Exosporium protein C comes from Bacillales, an order of spore-forming bacteria, and the exosporium is the outermost layer around some of their spores. The binder here is an antibody Fv, a VH paired with a VL. Every structure below is a computed model, and every verdict on binding is calculated from such models, not measured at the bench.

Target, Exosporium protein C: MAIPFGVGTETTVLTLPVVTTQNLQPVKLDGFVQIQAVIPLGLLSYEYGVNLRIRRNGNLLLTETLRQGNSITLTLSFTQVSSIPISLVDNNSLLGTNTYTVTVEFFARSGAGVTITAQSRAINALTI

Starting design, VH and VL: VH: EVQLVESGGGLIQPGGSLRLSCAASGLTVSKYFMHWVRQAPGKGLEWVSVLYFTGKAHYADSVKGRFTISRNNSKNTLYLQMNSLRAEDTAIYYCARSQGEGFDSWGQGTLVTVSS VL: DIQMTQSPSSVSASVGDRVTITCRASQGIGKELAWYQQKPGKAPQLLIYAASNLQSGVPPRFSGSGSGTDFTLTITSLQPEDFASYYCQQYLNLSSITFGGGTKVEIK

In silico complex, binder last:
Amino acid sequence: MAIPFGVGTETTVLTLPVVTTQNLQPVKLDGFVQIQAVIPLGLLSYEYGVNLRIRRNGNLLLTETLRQGNSITLTLSFTQVSSIPISLVDNNSLLGTNTYTVTVEFFARSGAGVTITAQSRAINALTI
Amino acid sequence: EVQLVESGGGLIQPGGSLRLSCAASGLTVSKYFMHWVRQAPGKGLEWVSVLYFTGKAHYADSVKGRFTISRNNSKNTLYLQMNSLRAEDTAIYYCARSQGEGFDSWGQGTLVTVSS
Amino acid sequence: DIQMTQSPSSVSASVGDRVTITCRASQGIGKELAWYQQKPGKAPQLLIYAASNLQSGVPPRFSGSGSGTDFTLTITSLQPEDFASYYCQQYLNLSSITFGGGTKVEIK
């Protein structure tokens, strides 16, 4: 899944409806999003930044930031794969269906040739 | 609100050295691409240098080997060390922030005059 | 280095006029182009990024277009506060940034 570059541009990569039987029932969320960066040929150094955000019914619960960069001694294209873990307890769920969304924002890059995709990804919930 | 405030400009003789400072508030300098841009009196904009968030630096050919960009994260301040100054380095020096596209925050500049 | 050729170097126009400024890159830069406004004695301010996207707070009378090598900034109804210098900038790679030579817009 391609993630377009843009400050403030969020791409939804996971959606999970969770049914609770009472207000404020705790919901434990666990999962991951695998981020692939492609670094183009001809760069001697690179940097990029990605935010992962988790929301319940549009309300922000957590932001996780991945920042990566290095100097390259060879002028070769390569891929870099990182896994962003998800682990959080939501204590503010509503009675009934709560929709959790996971979004990715590609908010920083050192050059236009740096591209980001969301690869393998999963999220699950346990009501407590 | 983002604010960038440059200081350290002044009059210096050719061959001299100056260090410019850019104090930041409302942003953390180590989290962004930070740039120096200069403008000679009555002339256009000239890019000088960038500092990447990992600390990697790049320079325009006109200043390579003479200028060094750096930062102090505890003071949230960007620096430009200018050595072997020449008359053509006379300009207003701006610091600016980028996230990977245009420069969306600028300071008001500090004047450097290199004259005998 | 990627050279940015900006034209015209100056233009005189009346309030309400349409003004067009062009910028040409010496090689393809995709849409990695920004436009800046600089008023006398002030720092530049970002108007347009990614060739056509308006920066937050920029009036909708400003627009940008183009890709590859040829780019245009348009002011569709010139206002007295638009008297300024305008610069294009390529940012294909942040390790090598270049600006156009600038365009001074004068209001009659």

Residue numbers simply count along each chain as shown, so they won't match the usual antibody schemes.

In the starting model, VH does most of the touching. Its CDR-H1 and CDR-H2 lie over target strands carrying Ser45, Glu47, Tyr48, Arg67 and Gln68. Phe33 and Tyr52 both pack against Glu47 and Ser110, while Phe53 and Thr54 hold Glu47 through backbone hydrogen bonds. CDR-H3 reaches toward target Phe5 and Val7, with Gln99 pairing backbone to backbone with Arg109. VL closes the other side: Glu32 forms a salt bridge with the target's Arg109, and Leu92 and Leu94 make backbone pairings with Ala112 and Ser110.

What is the predicted binding outcome of VH Lys31→Trp? Lys31, in CDR-H1, lies against the target's Arg67 and gives it a backbone hydrogen bond. There is no meaningful shift in the prediction, so the parent sequence stays as it is. Trp31 keeps both contacts. Its broad, uncharged ring can probably cover Arg67 about as well as the lysine chain did, without adding anything new.

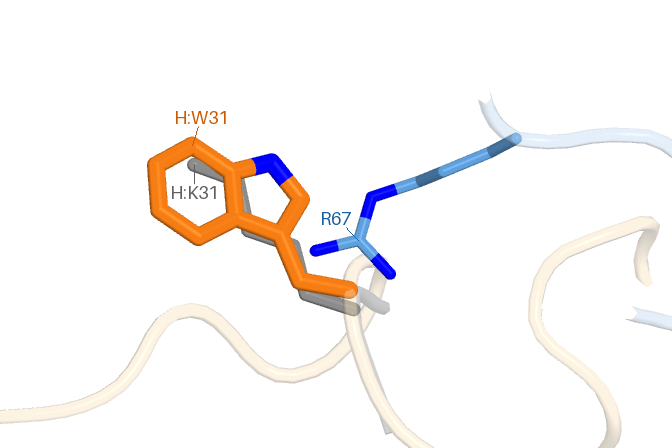
The old side chain is gray, the new one orange and the target blue in this close-up of VH Lys31→Trp beside target Arg67. In every panel, a dashed line is a polar contact in that particular model; the text goes by what most predictions agree on, which may be fewer bonds.

In terms of predicted binding, is the VH Tyr52→Gln candidate an improvement or a regression over the parent sequence? Tyr52 sits in CDR-H2, its ring against target Ser45, Glu47 and Ser110. It is a regression, and a large one, so the mutation is dropped. The model no longer settles on a trustworthy placement for the binder. A likely reason is that glutamine swaps a large aromatic surface for a smaller, polar one.

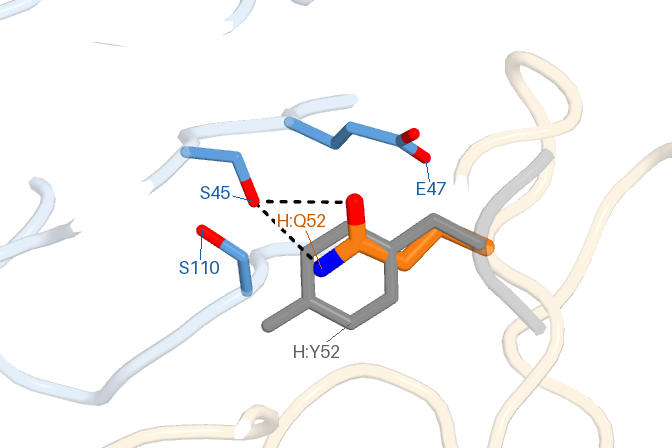
Close-up of VH Tyr52→Gln with target Ser45, Glu47 and Ser110.

Is predicted binding lost with VH Phe33→Thr/Tyr52→Glu/Gly55→Ser? Phe33 packs on the target's Glu47, Arg109 and Ser110, Tyr52 covers Ser45, Glu47 and Ser110, and Gly55 only grazes Glu47. Yes, binding is predicted to decline steeply, and the parent sequence is kept. No reliable pose emerges. Two aromatic rings vanish at once, and Glu52 would put a negative charge near the target's own Glu47, but the three changes can't be told apart here.

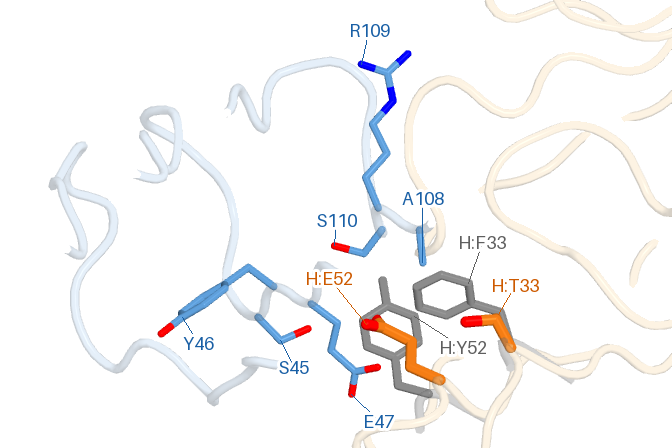
Close-up of VH Tyr52→Glu and Phe33→Thr, laid onto the earlier design's pose, with target Ser45, Tyr46, Glu47, Ala108, Arg109 and Ser110.

Does VH Phe33→Met weaken or strengthen the binder's predicted grip on the target? Phe33 is the CDR-H1 ring resting on target Glu47, Arg109 and Ser110. Neither: the grip is essentially unchanged, and the parent sequence carries on without the mutation. Met33 packs on the same three residues. Methionine is long, flexible and hydrophobic, which may let it fill much of the space the ring occupied.

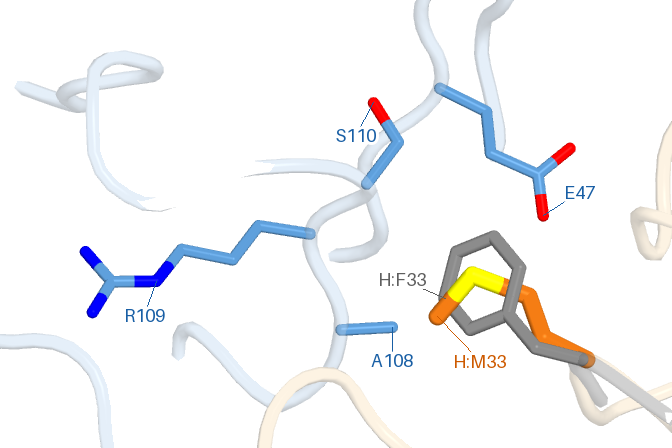
Close-up of VH Phe33→Met with target Glu47, Ala108, Arg109 and Ser110.

With VH Phe53→Trp, would the binder be expected to hold the target more firmly? Phe53, in CDR-H2, packs on target Glu47, Tyr48, Arg67 and Gln68, and its backbone hydrogen-bonds to Glu47. No, it holds about as firmly as before in the prediction, so phenylalanine stays. Trp53 keeps the backbone bond and most of the packing, trading Gln68 for Ala108. One large aromatic ring seems able to stand in for another.

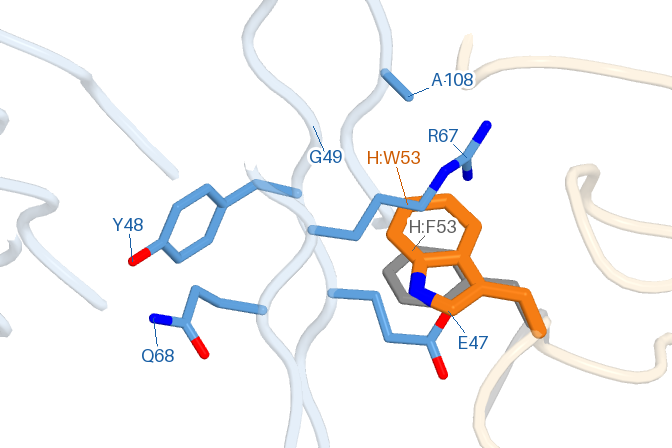
Close-up of VH Phe53→Trp with target Glu47, Tyr48, Gly49, Arg67, Gln68 and Ala108.

What is the predicted outcome of VH Lys31→Glu? This returns to the CDR-H1 position beside target Arg67, where lysine packs and makes a backbone hydrogen bond. The prediction is an improvement, and Glu31 joins the parent sequence. The listed contacts at this position are the same as before, so the likely difference is charge: lysine and arginine are both positive and repel, whereas glutamate is negative and should be drawn to Arg67.

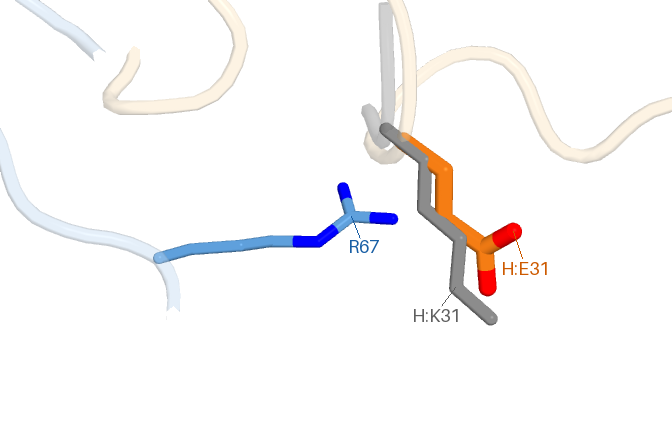
Close-up of VH Lys31→Glu beside target Arg67.

Is VH Glu31→Asp/Gln99→Gly/Asp104→Pro a predicted improvement or a regression over the new parent sequence? Glu31 packs on the target's Arg67 and has a backbone hydrogen bond to it. Gln99, in CDR-H3, packs on Val7 and pairs with Arg109 through its backbone, and Asp104 has no steady target contact. It is a regression in the prediction, and the parent sequence stands. Asp31 gains a salt bridge with Arg67 but loses the backbone bond, while Gly99 keeps its pairing and gives up Val7. Glycine has no side chain to pack, which may be part of the cost, though the trio can't be separated.

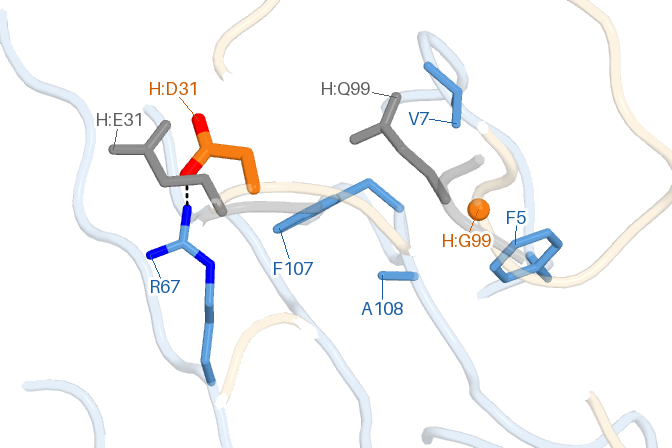
Close-up of VH Gln99→Gly and Glu31→Asp with target Phe5, Val7, Arg67, Phe107 and Ala108.

Is predicted binding lost with VH Glu31→Leu/Tyr52→Ile/Phe53→Tyr? Before the change, Glu31 sits on target Arg67, Tyr52 packs on Glu47 and Ser110, and Phe53 covers Glu47, Tyr48 and Arg67. Yes, by a wide margin, and none of the three is carried forward. The model finds no dependable pose. Leu31 removes the negative charge facing Arg67, a plausible contributor, but the blame remains shared.

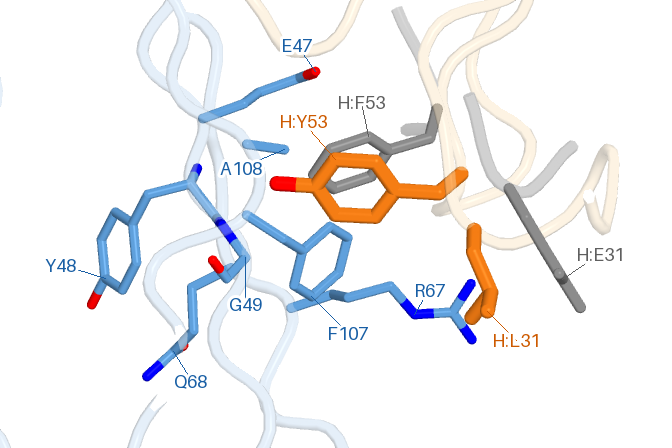
Close-up of VH Phe53→Tyr and Glu31→Leu with target Glu47, Tyr48, Gly49, Arg67, Gln68, Phe107 and Ala108.

Do VH Phe33→Tyr/Tyr52→Lys and VL Leu94→His together weaken or strengthen the predicted grip? The two VH rings pack on the target's Glu47 and Ser110, with Phe33 also on Arg109. VL Leu94, in CDR-L3, packs on Ser110 and pairs with its backbone. They weaken it greatly in the prediction, and the parent sequence is unchanged. Again the placement can't be trusted. Lys52 could in principle attract Glu47, but any such pull evidently doesn't rescue this combination.

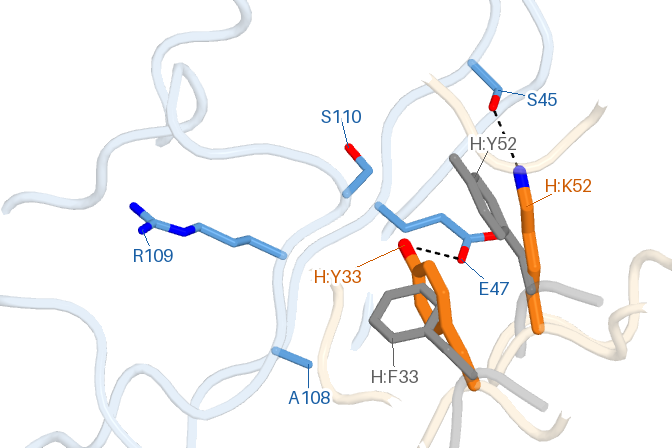
Close-up of VH Phe33→Tyr and Tyr52→Lys with target Ser45, Glu47, Ala108, Arg109 and Ser110.

Would VH Phe33→Met/Phe53→Tyr/Lys56→Arg be expected to hold the target more firmly? Phe33 and Phe53 are the packing rings already described, and Lys56, at the far end of CDR-H2, rests on target Ser45. No, far less firmly by the prediction, so all three are set aside. No confident arrangement survives. Met33 was tolerated alone in the earlier parent, which hints that the trouble lies in Tyr53, Arg56 or the combination, but this candidate can't say which.

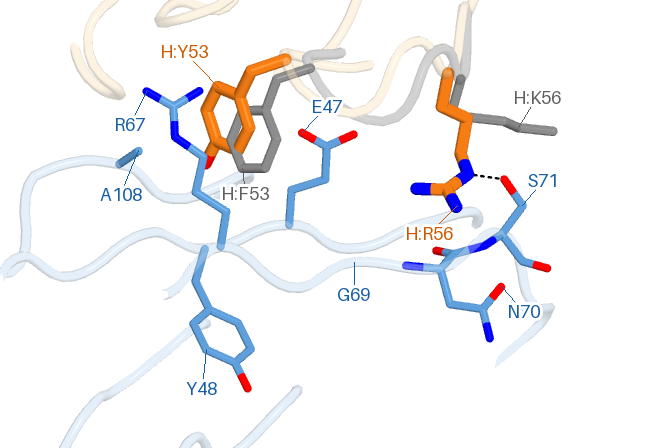
Close-up of VH Phe53→Tyr and Lys56→Arg with target Glu47, Tyr48, Arg67, Gly69, Asn70, Ser71 and Ala108.

What is the predicted outcome of VH Tyr52→Val? Tyr52 packs on the target's Glu47 and Ser110. There is no meaningful shift, and tyrosine remains in the parent sequence. Val52 still touches Glu47 but not Ser110. Nearby, Phe53 and Thr54 lose their backbone bonds to Glu47, while Glu31 gains a salt bridge with Arg67. That new charge pairing may offset the losses.

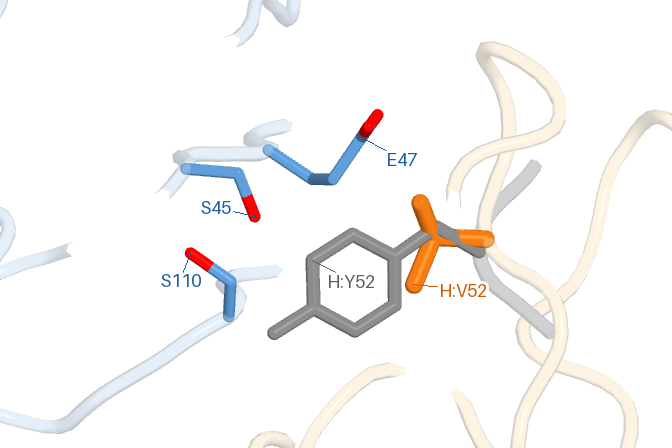
Close-up of VH Tyr52→Val with target Ser45, Glu47 and Ser110.

In terms of predicted binding, is VH Phe33→Leu an improvement or a regression? The ring it replaces packs on target Glu47, Arg109 and Ser110. It is a regression, and a severe one, so Phe33 stays. The model loses its confident pose. Leucine is hydrophobic but shorter than methionine and lacks phenylalanine's flat ring, so it may fill this spot poorly.

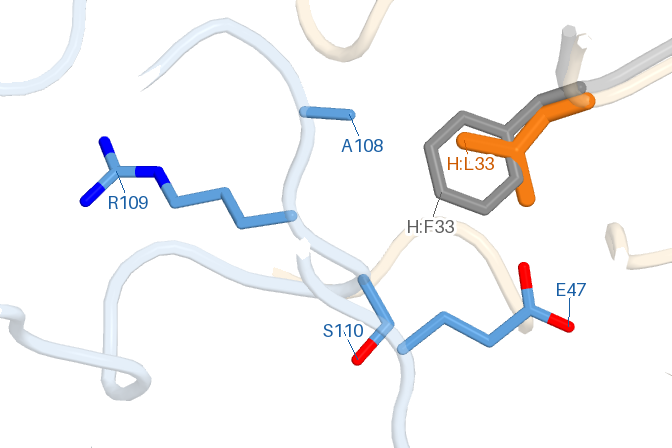
Close-up of VH Phe33→Leu with target Glu47, Ala108, Arg109 and Ser110.

Is predicted binding lost with VH Gln99→Leu? Gln99 packs on the target's Val7 from CDR-H3 and pairs backbone to backbone with Arg109. No, it is gained, and Leu99 enters the parent sequence. The backbone pairing survives, and the side chain now packs on Val7, Phe107 and Ala108. These are hydrophobic neighbors, and leucine likely suits them better than a polar amide. Phe53 also shifts its packing from Tyr48 to Ala108.

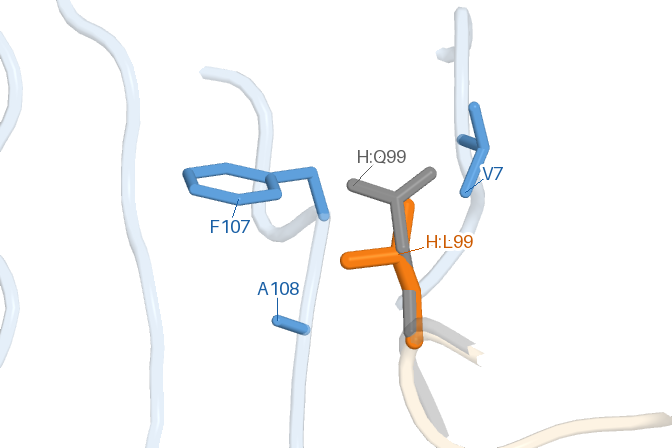
Close-up of VH Gln99→Leu with target Val7, Phe107 and Ala108.

Do VH Glu31→Thr/Tyr52→Asn and VL Leu94→Tyr weaken or strengthen the predicted grip? Glu31 packs on target Arg67, Tyr52 on Glu47 and Ser110, and Leu94 packs on and pairs with Ser110. They weaken it substantially in the prediction, and the parent sequence holds. Thr31 still touches Arg67, Asn52 hydrogen-bonds to Glu47, and Tyr94 keeps its pairing but not its packing. Phe53 and Thr54 lose their backbone bonds to Glu47, yet the same losses came with Tyr52→Val at no predicted cost, so they don't explain the drop by themselves.

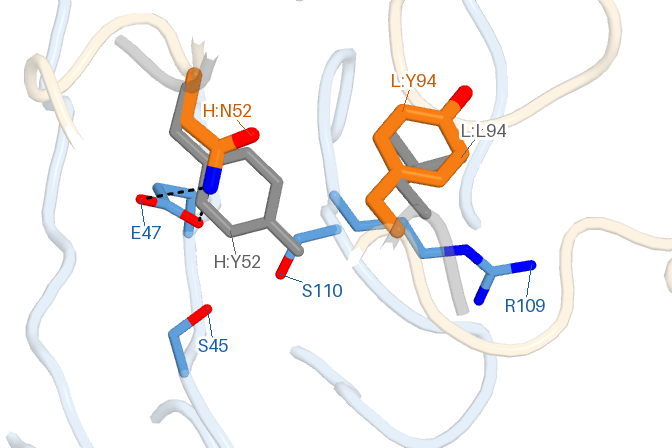
Close-up of VH Tyr52→Asn and VL Leu94→Tyr with target Ser45, Glu47, Arg109 and Ser110.

With VH Thr54→Ser/Lys56→Arg/Glu101→Gln, would the binder be expected to hold on more firmly? Thr54 makes two hydrogen bonds to the target's Glu47, one from its backbone, and packs on Glu47 and Gly69. Lys56 now bonds to and packs on Ser71, and Glu101, in CDR-H3, packs on Phe5. Yes, more firmly in the prediction, and all three mutations are adopted. Ser54 keeps both hydrogen bonds, Arg56 bonds to Ser71 while packing on Ser45, and Gln101 stays on Phe5. Removing a charge beside that hydrophobic ring may help, but the gain belongs to the set.

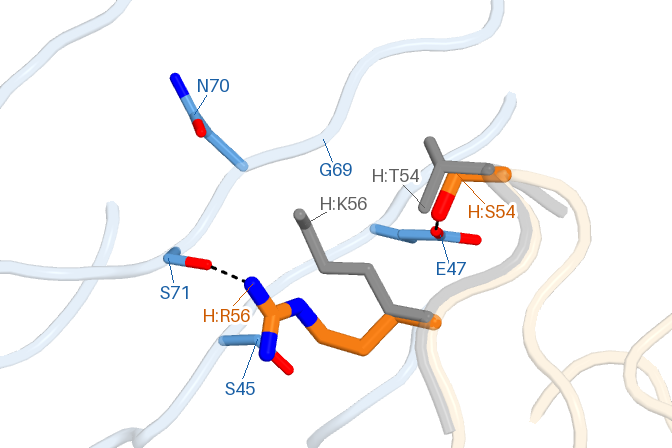
Close-up of VH Lys56→Arg and Thr54→Ser with target Ser45, Glu47, Gly69, Asn70 and Ser71.

What is the predicted outcome of VH Glu31→Trp/Ser54→His/Gly100→Met? Glu31 packs on target Arg67, Ser54 holds Glu47 with two hydrogen bonds, and Gly100 makes only marginal contact with Phe5 and Arg109. It is a large reduction, and the parent sequence is retained. Oddly, contacts increase: His54 keeps both bonds and adds packing on Glu47, Arg67 and Gln68, and Met100 reaches Phe5, Arg109, Gly111 and Ala112. The contacts don't account for the result. Bulk forced into a tight interface is one possibility.

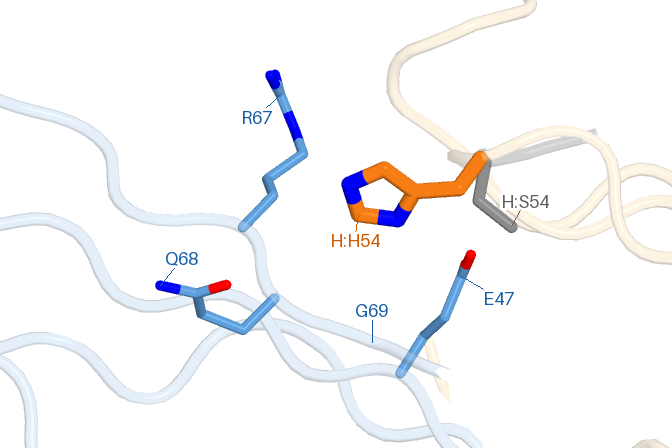
Close-up of VH Ser54→His with target Glu47, Arg67, Gln68 and Gly69.

Is VH Phe53→Tyr, on its own, a predicted improvement or a regression over the parent sequence? Phe53 packs on the target's Glu47, Tyr48 and Arg67, with a backbone bond to Glu47. It is a regression, and phenylalanine stays. Tyr53 keeps that bond and its side chain gains another, to the backbone of Gln68, but packing on Tyr48 disappears. The added polar hydroxyl probably costs more here than its new bond returns.

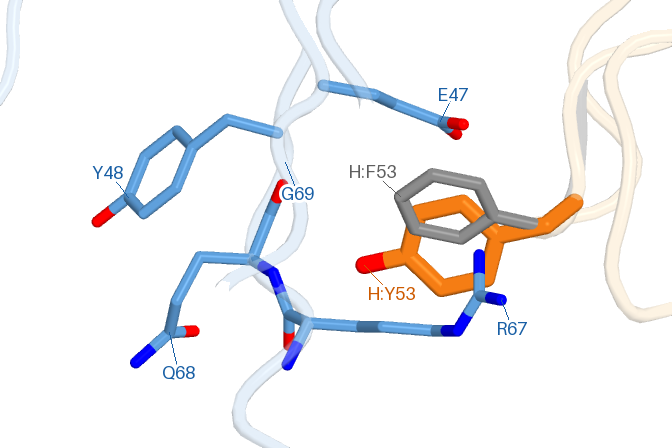
Close-up of VH Phe53→Tyr with target Glu47, Tyr48, Arg67, Gln68 and Gly69.

The best design overall is therefore the parent sequence that carries VH Lys31→Glu, Gln99→Leu and the Thr54→Ser/Lys56→Arg/Glu101→Gln set. It is predicted to bind far better than the starting design, and its modelled interface is a confident one.

Final design, VH and VL: VH: EVQLVESGGGLIQPGGSLRLSCAASGLTVSEYFMHWVRQAPGKGLEWVSVLYFSGRAHYADSVKGRFTISRNNSKNTLYLQMNSLRAEDTAIYYCARSLGQGFDSWGQGTLVTVSS VL: DIQMTQSPSSVSASVGDRVTITCRASQGIGKELAWYQQKPGKAPQLLIYAASNLQSGVPPRFSGSGSGTDFTLTITSLQPEDFASYYCQQYLNLSSITFGGGTKVEIK

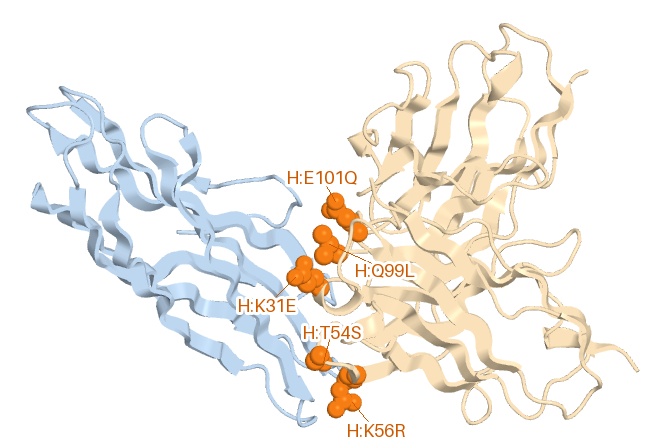
The whole final complex, with the target pale blue, the binder pale orange and the side chains that differ from the start shown as orange spheres.

What does this target want from a binder? The predictions favor a negative side chain at VH 31, facing target Arg67. Glutamate beat lysine there, tryptophan merely matched lysine, and aspartate, leucine and threonine appeared only in losing combinations. At VH 99, they favor a hydrophobic side chain such as leucine against Val7, Phe107 and Ala108.

The CDR-H2 and CDR-H1 positions over Glu47 carry much of the interface. VH 53 wants a large, mostly nonpolar aromatic: phenylalanine, or tryptophan at no predicted cost in the original background, but not tyrosine. VH 33 wants phenylalanine, with methionine tolerated alone in that same background and leucine strongly disfavored. VH 52 accepts tyrosine or valine, while glutamine is strongly disfavored and other polar or charged choices failed only in company.

At VH 54, a small hydroxyl side chain, serine or threonine, keeps the bonds to Glu47, and histidine failed as part of a set. Arg56 and Gln101 belong to a winning trio, so their separate worth is unproven, and Arg56 also appeared in a losing one. In VL, Glu32 and Leu92 were never varied, and Leu94 changed only in losing combinations, so keeping all three is the cautious choice. Above all, extra contacts alone are no guarantee of a better prediction.